# Mutations in a nanobody directed at a Bacillota ATP-binding protein

The target is an ATP-binding protein from Bacillota, or possibly one domain of it: METVSLVIPSDPKYVTTLRLVTASIARKMGFDIEAVDDLRVCVSEAVNYLFPFNDQIQVKFSEEEDRIVITIIAKAPFDDSKEGRLHRMIMESLLDGVEDREDGLVLSKGL

The starting binder is a 113-residue nanobody (VHH): DVQLVESGGGLVQPGGSLRLSCAASESPLSLYHIAWYRQGPGEQRELVAVIFTSGLILYADSVKGRFTISRDNAKNMVYLLMSNLRPEDTAVYYCNRLSAEPWGQGTQVTVSS

Computed backbone of the complex, before any changes:
């Protein structure tokens, strides 16, 4: 699968667009309904945490050996704040991988 | 869409307790990750607690040890039991599927002498 890239303004109304794109790609890769819903939740949690720090956020979708990889590129002073920690714990509860980067976040889930 | 209705808010004294309820029609709440959020005056809405379909529960640090989320599948209800309430817990409380829209009307909790 080629990389699909989406850039959204940091505005809550575009989270719905991101969720739809996420669902479409995950379904095409063969994820079941529960996994698709979990992926939608996690992209929401990630961008909602990142919105205050960014005017816009880029999200890339790729596939690695039957895994969806969602790379979120944003300025992220990833901090140990109470809010950031809870968003992180939610994603870790639903995904196989949550990796912090200086310039964002990488989420992954296997089929 | 799952429509959720919050109830159980009110005026309570500091140190008091209150139980909020989240009801759904038409769909079993056990199929969804359900979360409580709150929004205080002039503040952004914040996540308070979540109960996952697996039964795993997470709390915001600000309420851990004081609030308890639970689910009653027989009644198709999710609850938020709030104990040792403080003025800073004053907010409109919302229940929803985790990270979903739209939001319901919410239920007002006011903690005041």
């Amino acid at each position: 699968m080629e990389t699909v890239s989406l850039v959204i303004p940091s505005d809550p109304k575009y989270v719905t667009t991101l969720r739809l794109v996420t669902a479409s790609i995950a379904r095409k890769m063969g994820f079941d309904i529960e996994a698709v819903d979990d992926l939608r939740v996690c992209v929401s949690e990630a961008v909602n945490y990142l919105f205050p720090f960014n005017d816009q956020i880029q999200v890339k979708f790729s596939e690695e050996e039957d895994r969806i990889v969602i790379t979120i590129i944003a300025k992220a002073p990833f901090d140990d704040s109470k809010e950031g920690r809870l968003h992180r714990m939610i994603m870790e509860s639903l995904l196989d991988g949550v990796e912090d980067r200086e310039d964002g976040l990488v989420l992954s889930k296997g089929l | 869409d799952v429509q959720l209705v919050e109830s159980g808010g009110g005026l309570v004294q500091p140190g008091g307790s209150l139980r909020l309820s989240c009801a759904a029609s038409e769909s079993p709440l056990s199929l969804y990750h359900i979360a409580w959020y709150r929004q205080g005056p002039g503040e952004q809405r914040e996540l308070v607690a979540v109960i996952f379909t697996s039964g795993l529960i997470l709390y915001a640090d600000s309420v851990k040890g004081r609030f308890t989320i639970s689910r009653d599948n027989a009644k198709n209800m999710v609850y938020l039991l709030m104990s040792n309430l403080r003025p800073e817990d004053t907010a409109v409380y919302y229940c929803n599927r985790l990270s979903a829209e739209p939001w319901g009307q919410g239920t007002q909790v006011t903690v005041s002498s």

Every structure and binding outcome described here comes from computation rather than experiment. Residues are numbered sequentially along each chain, not by an antibody scheme.

The site is helical, with a hydrophobic patch bordered by charged side chains. In the starting model, binder F52 and L58 in CDR2 together cover target L86, M89, I90, S93 and L94. Binder H33 in CDR1 hydrogen-bonds to target D38 and rests on target L94. In CDR3, R97 forms a salt bridge with target D37, L98 lies against target V41 and I90, and S99 reaches target R19, V41 and E45. From the framework, L47 meets target L86, while D61 contacts target K82 and pairs with target R85.

All mutations are in the binder. Each mutant is built on and compared with the reference, meaning the best design so far, and its mutations are carried forward only if it becomes the new reference.

1. S99K underperforms in silico by a wide margin. In the reference, this CDR3 serine sits against target V41 and hydrogen-bonds to target E45, while its backbone bonds to target R19. The lysine mutant cannot be placed reliably on the target. Although lysine could in principle pair with the glutamate, it is probably too long for the space and brings positive charge near the arginine.

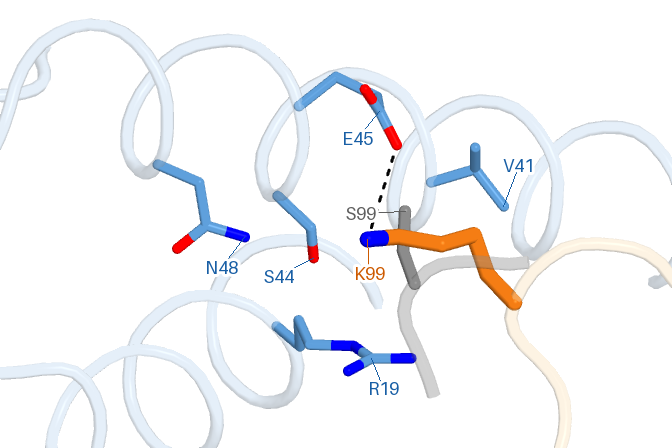
S99K is shown with target R19, V41, S44 and E45, with the old side chain in gray, the new one in orange and target residues in blue. Dashes in these pictures mark polar contacts in a single prediction; the text counts only contacts that most of the models share.

2. F52Y+L58V+R97K comes out far behind in the prediction. The original residues cover the hydrophobic patch from CDR2 and pair with target D37 from CDR3, whereas the mutant has no dependable binding geometry. Each mutation is conservative, but an added hydroxyl, a shorter aliphatic chain or a reshaped cation could each disturb the fit, and their effects are not separated.

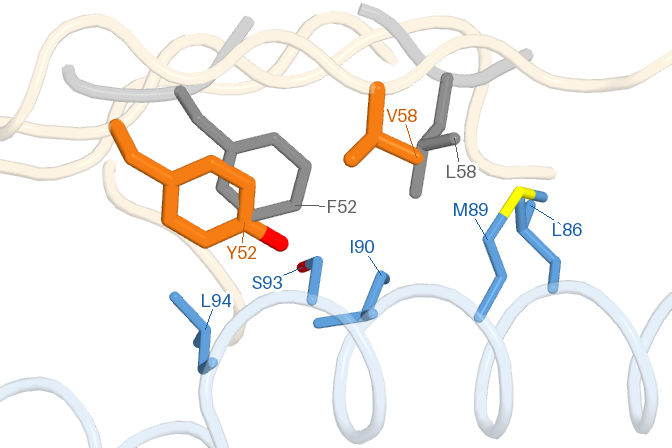
F52Y and L58V are shown with target L86, M89, I90, S93 and L94.

3. L58D is expected to hurt binding. Leucine lies against target L86, M89 and I90. Aspartate keeps the L86 and M89 contacts and gains a salt bridge with target R85, but loses I90; binder F52 also picks up target M89. The new ion pair apparently does not repay the cost of putting a carboxylate on a nonpolar surface.

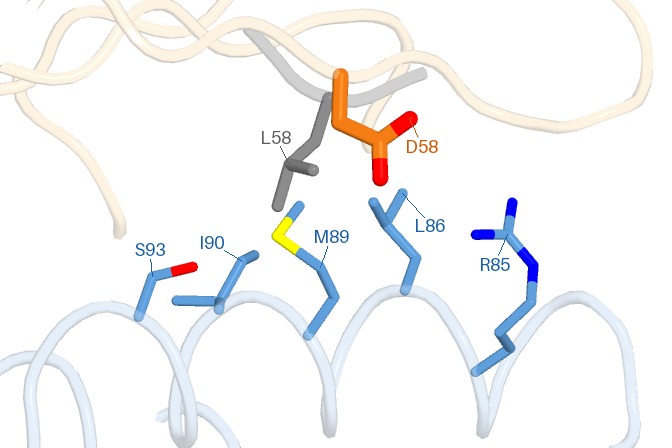
L58D is shown with target R85, L86, M89 and I90.

4. Y59L comes out level in the prediction, so the starting design remains the reference. Both tyrosine and leucine only graze target L86 from this CDR2 position. Binder V50 settles against target I90 in the mutant, without evident benefit.

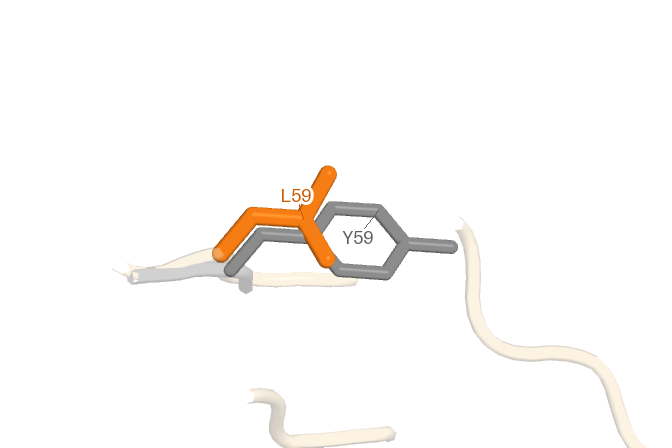
Y59L is shown with no target residue close enough to be drawn.

5. For A100Y, the predicted effect is neutral. This CDR3 alanine has no lasting contact with the target, and tyrosine only brushes target R40. The neighboring binder E101 gains a salt bridge with target R19, but that does not move the mutant ahead.

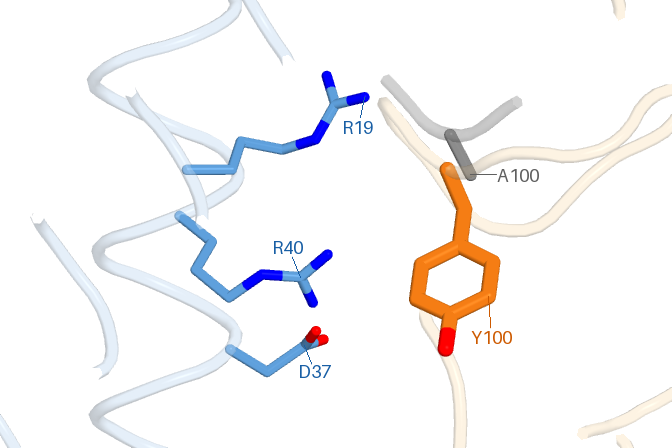
A100Y is shown with target R19, D37 and R40.

6. A100G performs about as well as the reference in silico. Neither alanine nor glycine engages the target steadily, which suggests that the methyl group matters little and that the loop tolerates extra flexibility here.

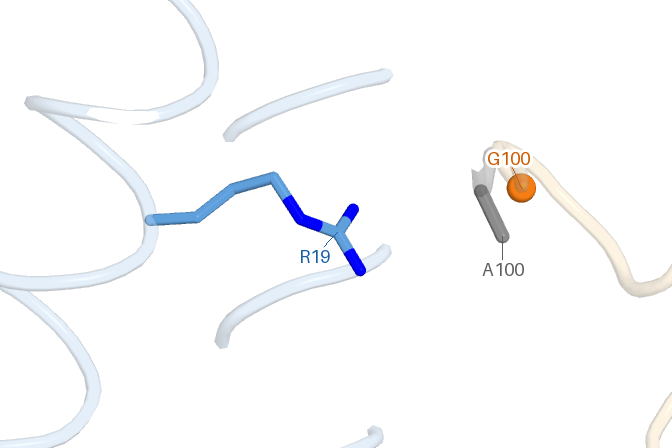
A100G is shown with target R19.

7. For F52S+L58Y+S99W, the predicted effect is strongly negative. The reference uses these positions to cover the patch around target I90 and to hydrogen-bond to target E45, and no credible complex emerges for the mutant. Serine removes hydrophobic surface at position 52, while tyrosine and tryptophan add bulk at 58 and 99. Crowding at 99 would agree with S99K, although any of the mutations could contribute.

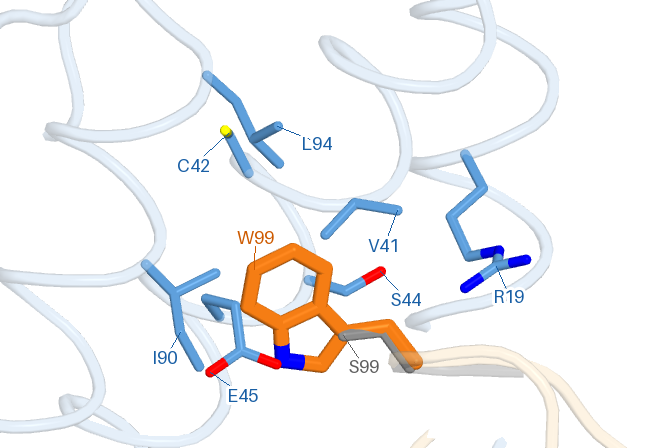
S99W is shown with target R19, V41, S44 and E45, with the mutant laid onto the earlier design's pose.

8. V50H is expected to hurt binding severely. This CDR2 valine makes only glancing contact with target I90, yet with histidine the nanobody has no well-defined placement. A larger, polar ring probably fits poorly beside target L86 and I90, so even a light contact may leave little room for substitution.

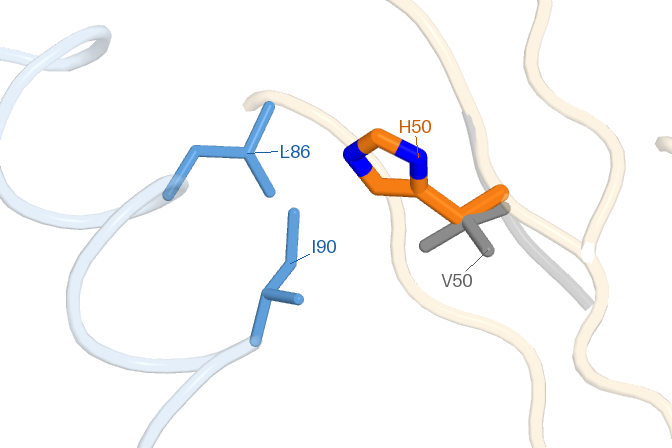
V50H is shown with target L86 and I90.

9. F52L outperforms the starting design in silico and becomes the reference. Phenylalanine presses on target I90, S93 and L94, whereas leucine only skims S93 and L94. Elsewhere, binder V50 gains packing against target I90 and binder L98 against target E45, while binder S99 loses it against target V41. The smaller hydrophobic residue may let its neighbors seat better, since its own contacts do not explain the gain.

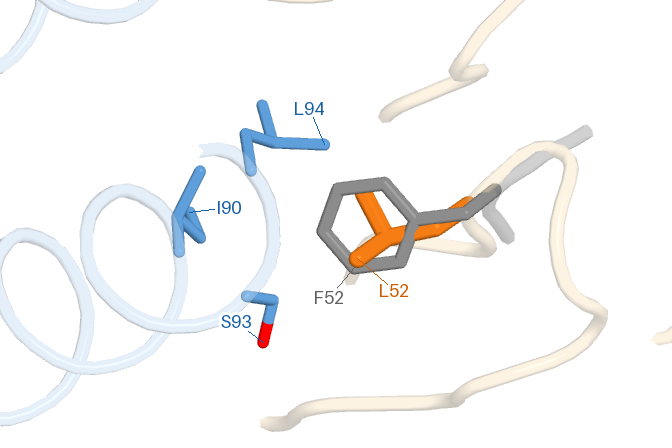
F52L is shown with target I90, S93 and L94.

10. L98K falls far behind the new reference in the prediction. This CDR3 leucine rests on target V41, E45 and I90, and the lysine mutant yields no trustworthy complex. Burying a charge between valine and isoleucine probably costs more than the nearby glutamate can offset.

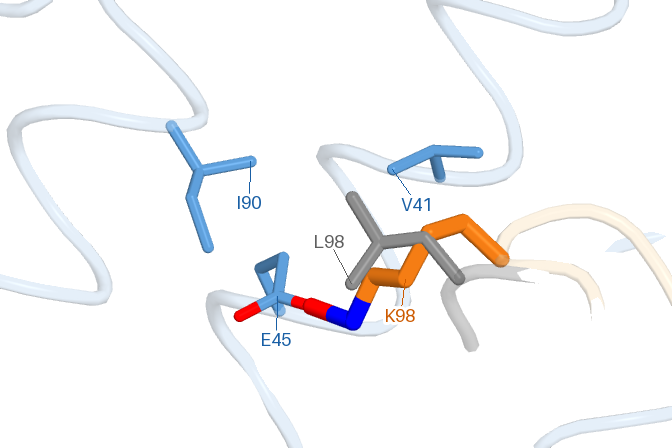
L98K is shown with target V41, E45 and I90.

11. T53N is expected neither to help nor to hurt, and is not kept. Threonine and asparagine both make marginal contact with target E34, consistent with a peripheral CDR2 position that accepts either small polar residue.

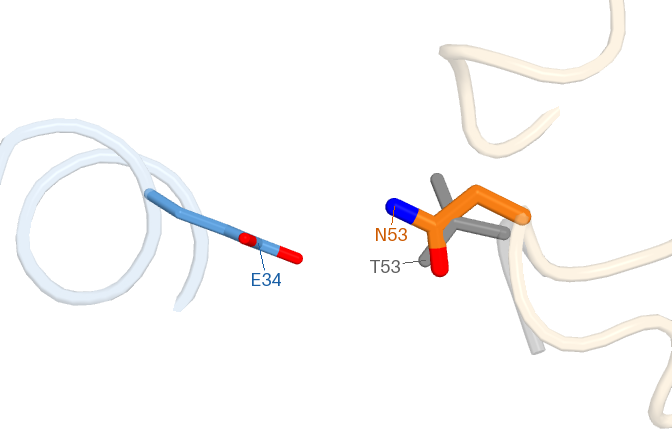
T53N is shown with target E34.

12. L52R underperforms heavily in silico. Leucine lies lightly against target S93 and L94, while arginine leaves the binding geometry unresolved. Since both phenylalanine and leucine are accommodated here, the likely problem is a long, charged side chain at the hydrophobic patch.

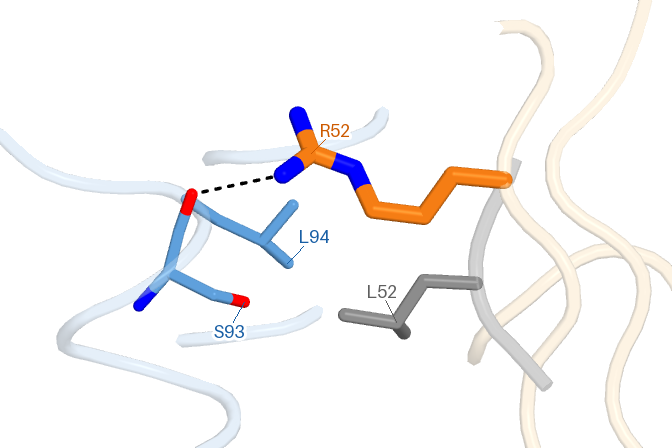
L52R is shown with target S93 and L94.

13. For L56K, the predicted effect is positive, and the mutation joins F52L in the reference. Leucine at this CDR2 position scarcely reaches target S93, whereas lysine donates a hydrogen bond to it. The position appears to lie at the rim of the patch, where lysine can find a polar partner while keeping its charge partly in water.

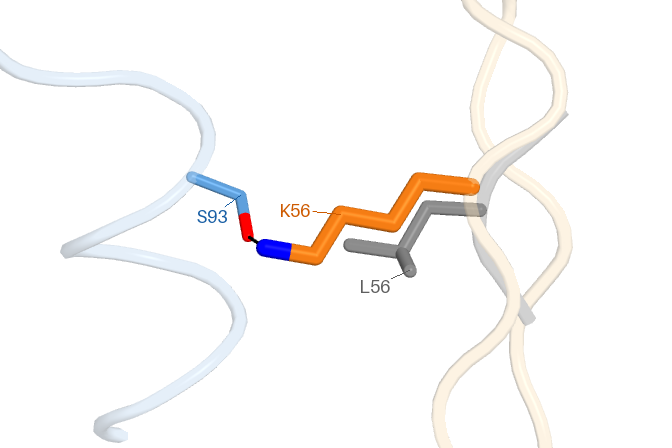
L56K is shown with target S93.

14. Y59N comes out about even in the prediction and is not carried forward. Tyrosine grazes target L86 and M89, asparagine grazes only L86, and binder L52 gains firmer contact with target L94. Together with Y59L, this suggests that the aromatic ring contributes little.

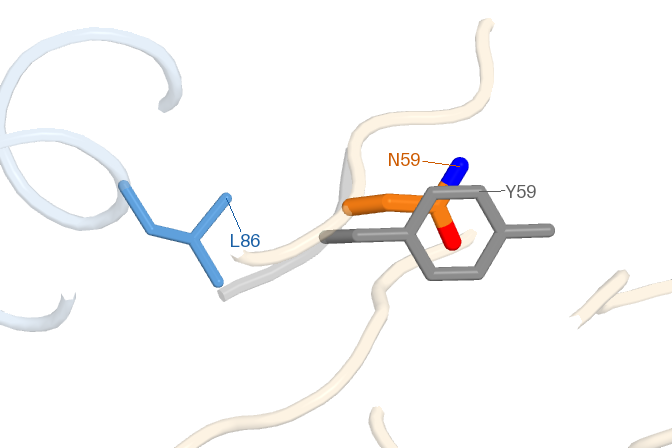
Y59N is shown with target L86.

15. H33F+K56I+I57T is expected to hurt binding greatly. In the reference, H33 hydrogen-bonds to target D38 and lies on target L94, K56 bonds to target S93, and I57 has no steady partner. The mutant has no reliable placement. Phenylalanine and isoleucine cannot make those side-chain hydrogen bonds, which is a plausible cause, but no mutation is tested alone.

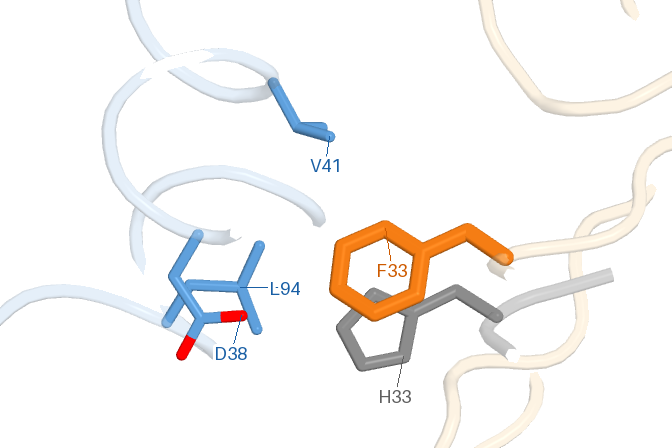
H33F is shown with target D38, V41 and L94.

16. V50K+R97H+L98F has a large negative predicted effect. In the reference, V50 rests on target I90 and L98 on target V41 and I90, while R97 is only in slight contact with target D37. No convincing complex is found for the mutant. Lysine at 50 may be too large and polar, as histidine seems to be, but the new rings at 97 and 98 could also be responsible.

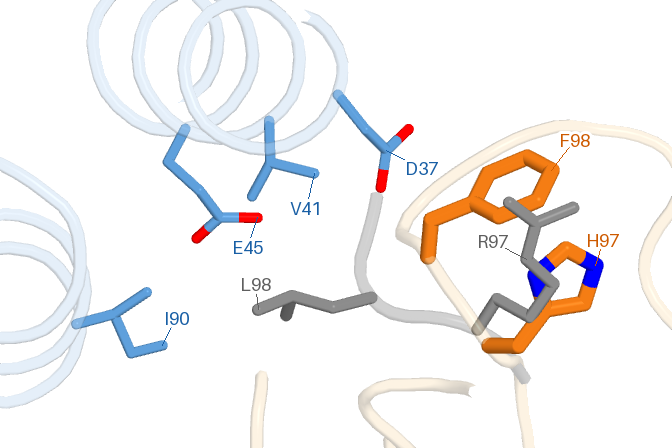
L98F and R97H are shown with target D37, V41, E45 and I90, with the mutant laid onto the earlier design's pose.

17. I34M+A100S+E101D comes out ahead in the prediction and becomes the reference. None of the replaced residues holds a steady target contact, and M34 in CDR1 makes none either. In CDR3, S100 now hydrogen-bonds to target R40, and D101 hydrogen-bonds to target T16 and forms a salt bridge with target R19. Binder R97 regains its salt bridge with target D37, and the binder S99 backbone bonds to target R40. This polar network plausibly explains the gain, though no single mutation can be credited. The A100Y mutant also pairs position 101 with target R19 without benefit, so that pairing alone may not suffice.

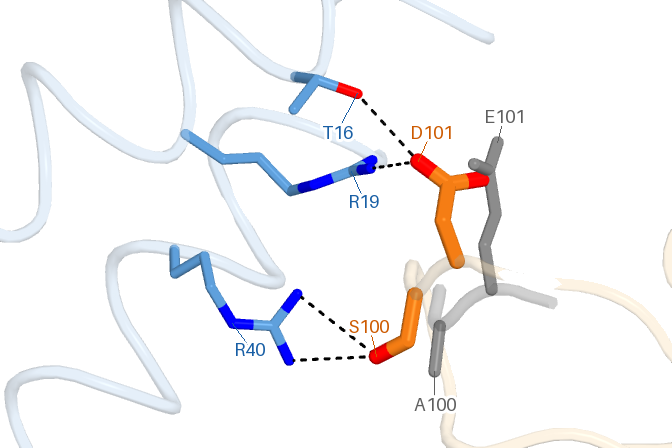
E101D and A100S are shown with target T16, R19 and R40.

The best design overall is I34M+F52L+L56K+A100S+E101D, which far outperforms the start in silico and has a confidently modelled interface: DVQLVESGGGLVQPGGSLRLSCAASESPLSLYHMAWYRQGPGEQRELVAVILTSGKILYADSVKGRFTISRDNAKNMVYLLMSNLRPEDTAVYYCNRLSSDPWGQGTQVTVSS

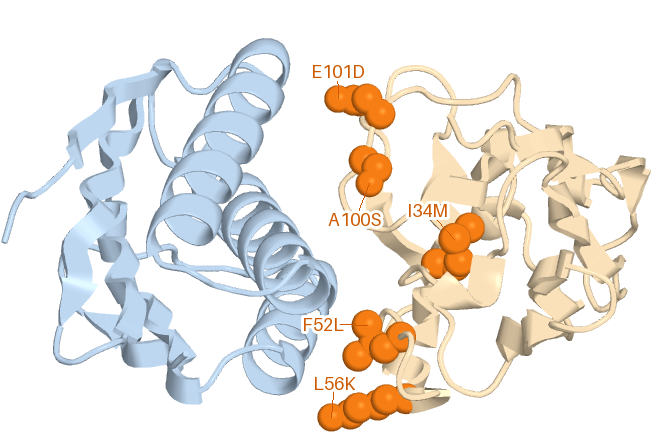
The whole final complex is shown with the target in pale blue, the binder in pale orange and the side chains that differ from the start as orange spheres.

Against this target, the predictions favor a hydrophobic center of moderately sized aliphatic side chains. Binder L47, V50, L58 and L98 together cover target V41, L86, M89 and I90, and leucine is preferred to phenylalanine at binder position 52.

Around that center, they favor polar residues matched to specific partners: binder H33 with target D38, K56 with target S93, D61 with target R85 and R97 with target D37. Short polar side chains suit the following stretch of CDR3, where S99, S100 and D101 engage target T16, R19, R40 and E45. Several of these pairings rest on modelled contacts or combined mutations only. Like charges remain close between binder E46 and target E83, and between binder R97 and target R40, at an unknown cost.

The predictions argue against charge at binder positions 52, 58 and 98, even with an opposite charge nearby, against larger polar residues at 50, and against long or bulky residues at 99. Binder positions 53 and 59 tolerate the substitutions tried but gain nothing from them.